Mutating a minibinder against the putative hydrolase BaeB

The binder covers a largely hydrophobic stretch of beta strands, bordered by loops that carry several acidic side chains. This surface belongs to BaeB, a putative zinc-dependent hydrolase of polyketide biosynthesis from Actinomycetes. All structures and outcomes here are predicted by computation, and none is measured.

Target sequence: MIDAAGLRITVMATPGHTADSLSFVLDDAVLTADTVLGRGTTVIDTEDGSLGDYLESLRRLRGMGPRMVLPGHGPELPNLDAVASGYLAHREQRLNQVRSALTELGEDATARQIVEHVYVDVDEELWGAAEWSVQAQLDYLRAH

Starting binder: MTRQEVYERVKQYAIEKHGIMDYEADGILRTFLKYFAQKGFVFNEDIVDLLRQVMDAIFDNRNR

A model of the two together, with the target as the first chain:
């Protein structure tokens, strides 16, 4: 808690992008740094971040109630609840795709095998980035 | 006191106290200053003090 200049600012741990990620909660806004971006998708640092932590951080942010989102990059977003809910739904949809692939290919399938199975319509030049993302999703599914 | 003067004082504080590179504070400082300007806050020593505490919260926990 920071209480200065007539403001109360809650310092909230929102790990996921990195283990040290923070958000700053004000009465009418939240400054989310890299946890929620005004554009693009937040990267999960494979060494320092965690998809599981990221999902829990989004659920905690969603529980804060309506606020404007002030991201570290990109434009402001209205309605923290809606933004966090949308990000959660998107991540769950991706996890379901990986779950389905594991059922078809076997529980020991590699991220590369899953990319080849799921991303058949995507240019092979993009499979490296997809593989990195799928590996984070596999790590999450295998730990939970 | 101007917005730029607040920015420079808080950034210098973070550099001196936490040993960071000058770019490491830019995103969060600019975001807070934008919020304060939009809300019509007076840029003064109280805002400097608040932002110094924000820098401490970010960097005291880093690699601890």
């Amino acid at each position: 808690m920071i209480d200065a200049a007539g403001l109360r600012i809650t310092v909230m741990a929102t790990p996921g992008h990195t283990a040290d990620s923070l958000s700053f909660v004000l009465d009418d806004a939240v400054l989310t740094a890299d946890t929620v971006l005004g554009r693009g998708t937040t990267v999960i640092d494979t060494e320092d971040g965690s998809l599981g932590d990221y999902l829990e951080s989004l659920r905690r942010l969603r529980g804060m109630g309506p606020r404007m989102v002030l991201p570290g990059h990109g434009p402001e977003l209205p309605n923290l609840d809606a933004v966090a809910s949308g990000y959660l739904a998107h991540r769950e949809q991706r996890l379901n795709q990986v779950r389905s692939a594991l059922t078809e290919l076997g529980e020991d399938a590699t991220a590369r095998q899953i990319v080849e199975h799921v991303y058949v319509d995507v240019d092979e030049e993009l499979w490296g980035a997809a593989e990195w993302s799928v590996q984070a999703q596999l790590d999450y599914l295998r730990a939970h | 006191m101007t917005r730029q003067e607040v920015y420079e004082r808080v950034k210098q504080y973070a550099i001196e106290k936490h040993g960071i590179m000058d770019y490491e504070a830019d995103g969060i400082l600019r975001t807070f200053l934008k919020y304060f300007a939009q809300k019509g806050f007076v840029f003064n020593e109280d805002i400097v003090d608040l932002l110094r505490q924000v820098m401490d919260a970010i960097f005291d926990n880093r690699n601890r």

The 64-residue binder meets the target mainly through its second and third helices. Every mutation is in the binder, and each variant is built on and compared with the best design so far, the incumbent.

1. What does p.Gly27Met do at a helix 2 position that has no regular contact with the target? Prediction: The effect is negative, and the starting design remains the incumbent. The methionine reaches target Gly72 and His73, so the added contacts do not explain the setback.

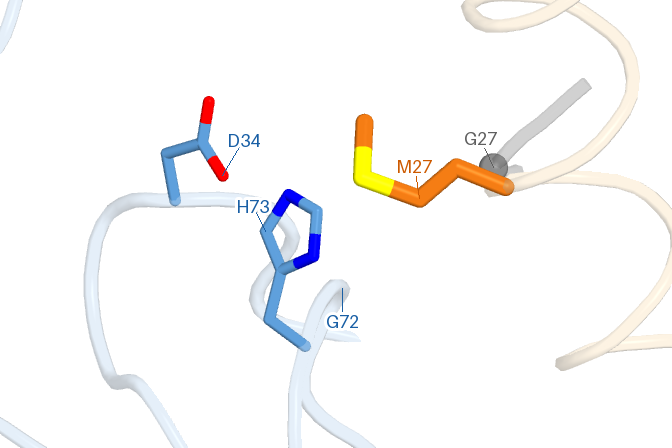
Close-up of p.Gly27Met by target Asp34, Gly72 and His73, with the old side chain gray, the new one orange and target residues blue. Throughout, dashed lines are the polar contacts of just the one model drawn; the text goes by what most predictions agree on, which may be fewer bonds.

2. How do p.Phe32Gln and p.Lys34Arg fare, given that Phe32 rests on target Ile9, Phe24 and Leu31, and Lys34 forms a salt bridge with target Glu76? Prediction: The pair is computed to be unfavorable and is dropped. The binder shifts, Gln32 only grazes target Leu31, Leu70 and Pro71, and Arg34 keeps just a faint contact with Glu76. A polar amide probably suits this hydrophobic patch poorly, though either mutation could contribute.

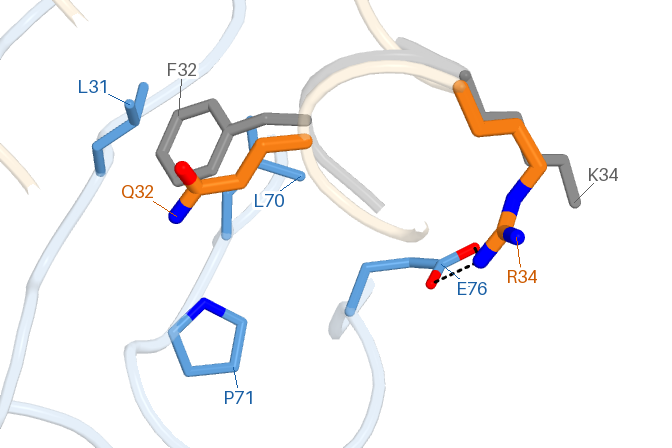
The p.Phe32Gln and p.Lys34Arg sites by target Leu31, Leu70, Pro71 and Glu76, with the old binder overlaid on the new pose.

3. What follows from p.Tyr23Glu and p.Gln53Arg, when Tyr23 has no lasting target contact and Gln53 lies against target Ile2? Prediction: The effect is positive, and this variant becomes the incumbent. Arg53 keeps Ile2 and adds a hydrogen bond to the backbone of target Asp3, while Glu23 brushes target His73. Binder Ile28 gains target Ala33, and binder Asn61 bonds to the backbone of target Asp20. These gains may outweigh the loss of Lys34's salt bridge and the approach of binder Glu24 to the like-charged target Asp34, but neither mutation can be credited alone.

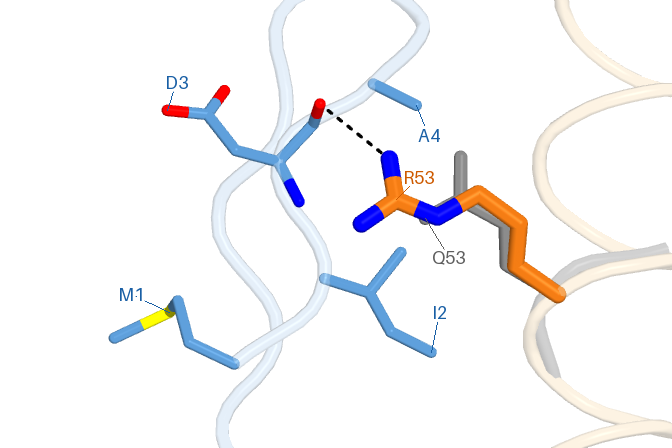
The p.Gln53Arg site beside target Met1, Ile2, Asp3 and Ala4.

4. Phe36 leans on target Leu7, and Ile47 skims target Ala5; what happens with p.Phe36Asn and p.Ile47Leu? Prediction: The result is unfavorable, so the incumbent stays. Both new side chains touch the target only lightly. Lys34 regains its salt bridge, but Arg53 loses its backbone hydrogen bond. Asparagine may be too polar beside Leu7, or too poor a helix former, although its effect is not isolated.

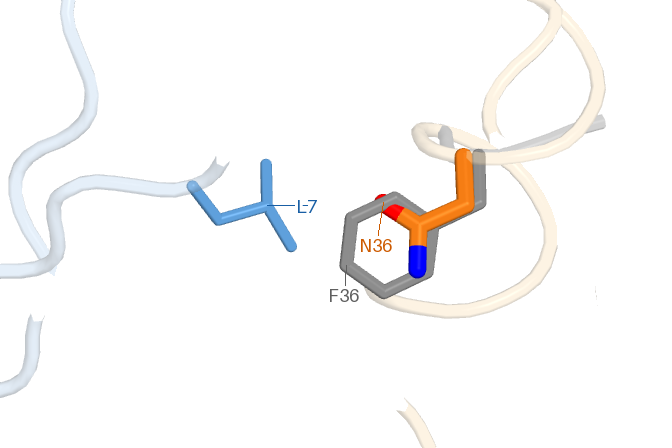
The p.Phe36Asn site next to target Leu7.

5. What comes of p.Met21Phe, at a loop residue with no consistent target contact, and p.Asp46Glu, at one that touches target Ala5? Prediction: The effect is neutral, and neither is kept. Phe21 likewise finds no partner and Glu46 still meets Ala5, so the chemistry of the interface changes little.

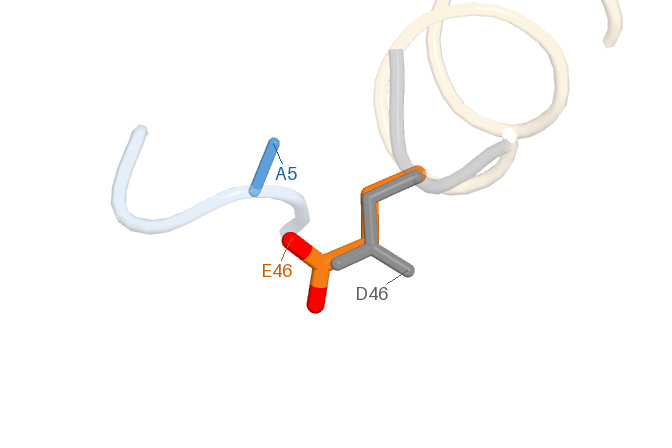
The p.Asp46Glu site next to target Ala5.

6. How does the design respond to p.Ile58Glu and p.Arg62Lys, which replace residues lying against target Phe24 and Asp20, respectively? Prediction: It responds negatively, and the variant is set aside. Glu58 makes only marginal contact with target Leu22 and Phe24, as does Lys62 with Asp20. Placing a carboxylate beside hydrophobic residues is a likely cost, though the lysine may share the blame.

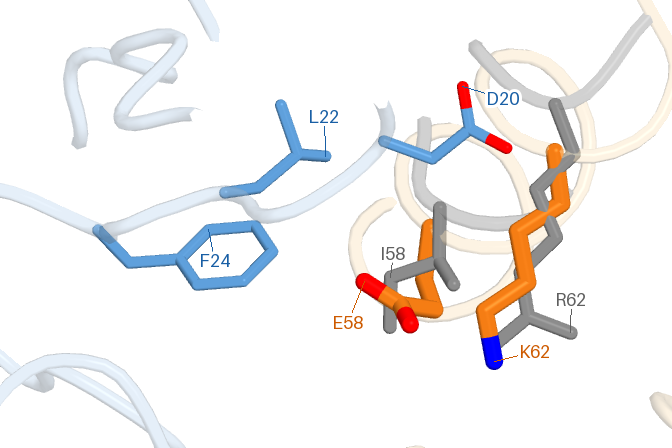
The p.Ile58Glu and p.Arg62Lys sites with target Asp20, Leu22 and Phe24.

7. Leu50 nestles among target Ala4, Ala5, Leu7 and Ile9, so what is the effect of p.Leu50Tyr? Prediction: It is strongly negative, leaving the incumbent in place. Tyrosine hydrogen-bonds to the backbone of Leu7 but, of the four packing partners, retains only Ala4. Binder Arg53 also loses its backbone bond. The long, rigid ring apparently fits this site much less well than a branched aliphatic side chain.

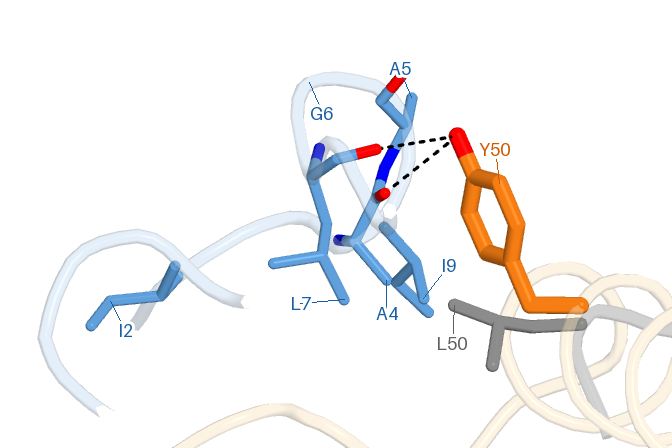
The p.Leu50Tyr site among target Ile2, Ala4, Ala5, Gly6, Leu7 and Ile9.

8. What about p.Tyr35Lys with p.Val54Leu, where Tyr35 lies across target Leu26, Asp28 and Leu70 and hydrogen-bonds to Asp28, while Val54 contacts target Ile2 and Phe24? Prediction: The variant is computed to be highly unfavorable and is discarded. The binder cannot be placed reliably, so there are no new contacts to interpret. Losing the aromatic ring, crowding position 54, or both could be responsible.

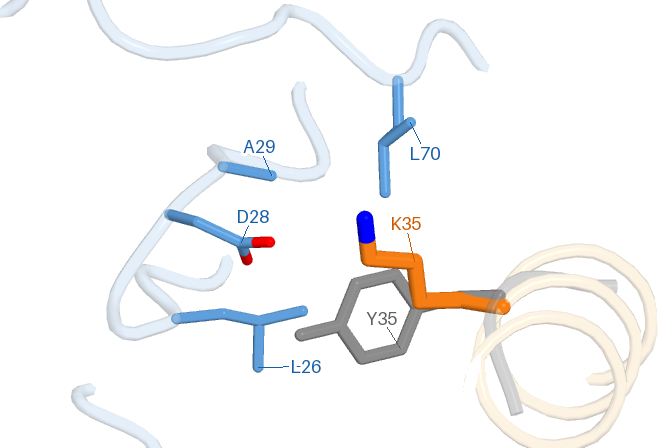
The p.Tyr35Lys site with target Leu26, Asp28, Ala29 and Leu70.

9. What results from p.Phe32Val and p.Arg62Lys, replacing the ring over target Ile9, Phe24 and Leu31 and the arginine against target Asp20? Prediction: The effect is negative, and neither carries forward. Lys62 stays against Asp20, but Val32 reaches only Leu31. Together with variant 2, this suggests that position 32 needs bulk as well as hydrophobicity, although both variants include a second mutation.

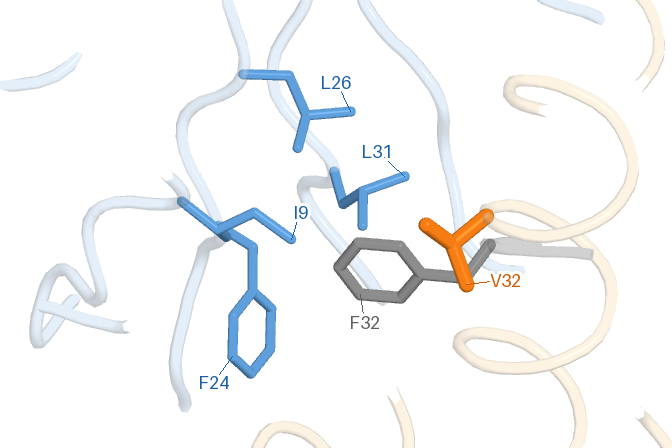
The p.Phe32Val site with target Ile9, Phe24, Leu26 and Leu31.

10. Phe36 contacts target Leu7, while Asn61 touches target Leu22 and bonds to the backbone of target Asp20; how do p.Phe36Trp and p.Asn61Leu perform? Prediction: The outcome is strongly unfavorable, and the incumbent holds. No trustworthy binding arrangement emerges. Leucine's side chain cannot form the hydrogen bond and tryptophan may be too large, but the two explanations cannot be separated.

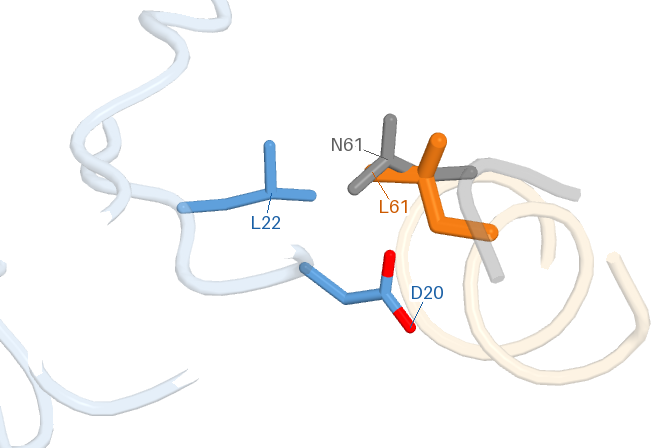
The p.Asn61Leu site beside target Asp20 and Leu22.

11. Binder Glu24 sits near target Asp34, another negative charge, so what does p.Glu24His do? Prediction: The effect is about neutral, and glutamate stays. Histidine only brushes target Ala33 and Asp34. Perhaps the repulsion costs little to begin with.

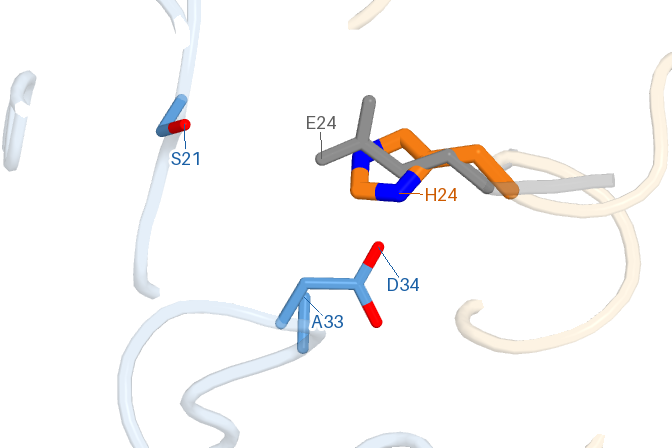
The p.Glu24His site near target Ser21, Ala33 and Asp34.

12. What happens when p.Glu24Ile, at the same position near target Asp34, joins p.Phe41Leu, at a loop residue resting on target Leu7? Prediction: The pair is computed to make little difference and is not adopted. Ile24 grazes Asp34, and Leu41 grazes Leu7. Removing the charge again shows no benefit, though a loss at position 41 could mask one.

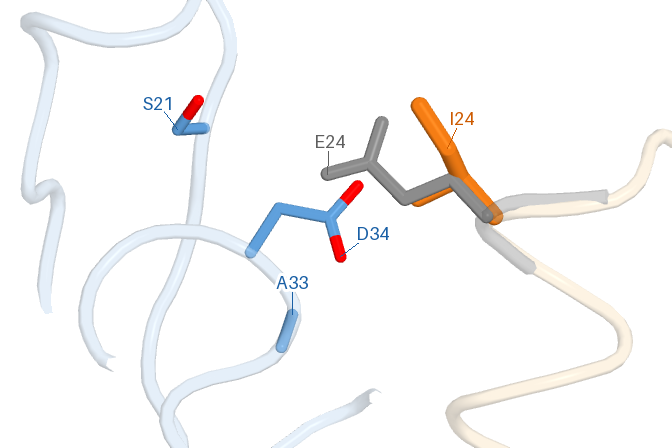
The p.Glu24Ile site near target Ser21, Ala33 and Asp34.

13. Gly27 still lacks a regular target contact; how does p.Gly27Met fare in a binder carrying Glu23 and Arg53? Prediction: The mutation is computed to be favorable, giving a new incumbent. Met27 now lies against target Ala33 and Asp34 as well as Gly72 and His73. The mutation is the same as in variant 1, so the background appears to matter, perhaps by letting the flexible side chain settle between both target loops.

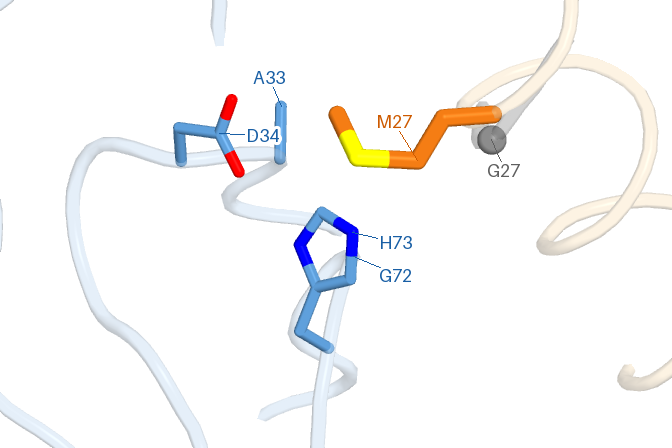
The p.Gly27Met site with target Ala33, Asp34, Gly72 and His73.

14. Neither Gln4 nor Phe59 regularly touches the target, so what comes of p.Gln4Arg and p.Phe59Tyr? Prediction: The effect is negligible, and the incumbent is retained. The replacements also stay clear of the target, which probably explains the indifference.

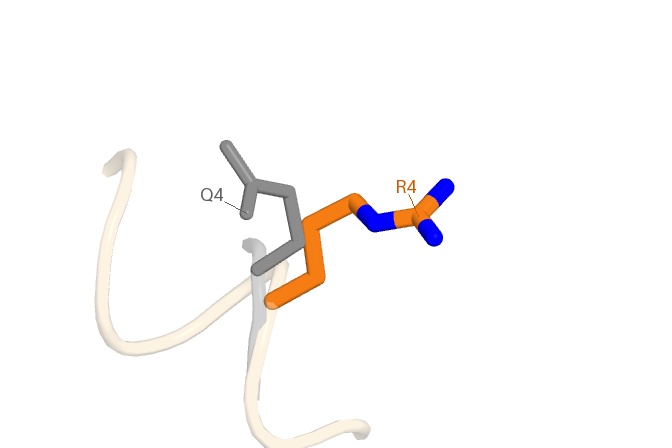
The p.Gln4Arg site, with no target residue near enough to draw.

15. How do p.Phe36Met and p.Phe59Asn fare, when Phe36 leans on target Leu7 and Phe59 has no consistent partner on the target? Prediction: The effect is positive, and both enter the incumbent. Met36 only skims Leu7, and Asn59 stays off the target. Elsewhere, binder Arg64 gains a salt bridge with target Asp20, binder Leu50 trades target Ala4 and Ala5 for Ile2, and binder Asp46 leaves Ala5. The benefit may therefore be indirect and cannot be assigned to either mutation. Close contact between position 36 and Leu7 appears dispensable.

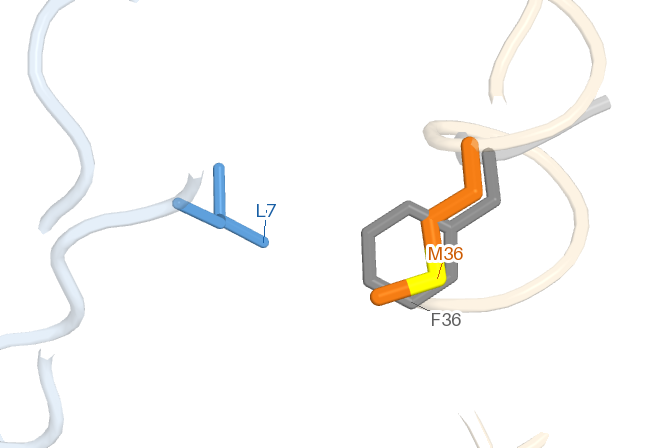
The p.Phe36Met site next to target Leu7.

16. What is the effect of p.Met21Leu and p.Met27Ile, with Met21 making no lasting target contact and Met27 resting on target Ala33, Asp34 and Gly72? Prediction: It is roughly neutral, so both methionines stay. Leu21 finds no partner, and Ile27 contacts target Gly72 and His73. Binder Glu24 picks up target Ala33 and binder Ile58 picks up target Leu22, possibly offsetting the contacts given up.

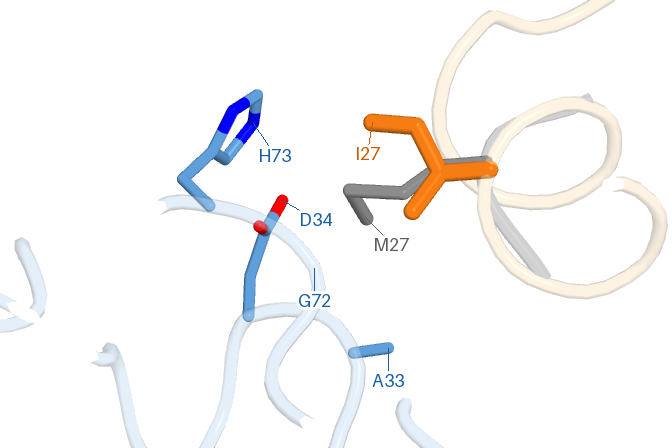
The p.Met27Ile site with target Ala33, Asp34, Gly72 and His73.

The best design overall is variant 15, which carries p.Tyr23Glu, p.Gly27Met, p.Phe36Met, p.Gln53Arg and p.Phe59Asn. It is predicted to be far more favorable than the starting binder, and its interface is modelled with confidence.

Final binder: MTRQEVYERVKQYAIEKHGIMDEEADMILRTFLKYMAQKGFVFNEDIVDLLRRVMDAINDNRNR

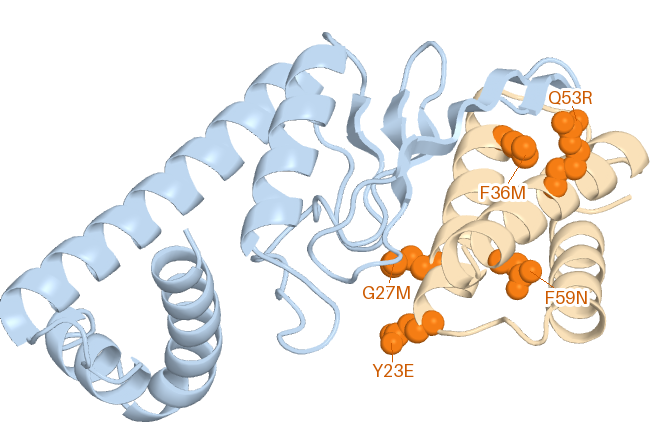
The whole final complex, with the target pale blue, the binder pale orange and side chains that differ from the start as orange spheres.

What does this target want from a binder? The predictions favor a closely fitted hydrophobic center: a large ring at binder position 32 over target Ile9, Phe24 and Leu31, and leucine at 50 against target Ile2, Leu7 and Ile9. Binder Ile28, Val54 and Ile58 surround target Phe24, while Tyr35 both covers target Leu26 and Leu70 and bonds to Asp28. Methionine or isoleucine at 27 can reach the target's loops, though methionine's benefit depends on the background.

At the rim, the favored design uses polar side chains. Binder Gln38 meets target Glu76, Lys39 pairs with target Asp28, and Asn61, Arg62 and Arg64 gather around target Asp20, while Arg53 lies along target Ile2. Several of these contacts are never tested by mutation.

The predictions argue most directly against tyrosine at 50. From paired mutations, they also discourage small or polar residues at 32, an acid at 58, asparagine or tryptophan at 36, and replacing Tyr35, Val54 or Asn61.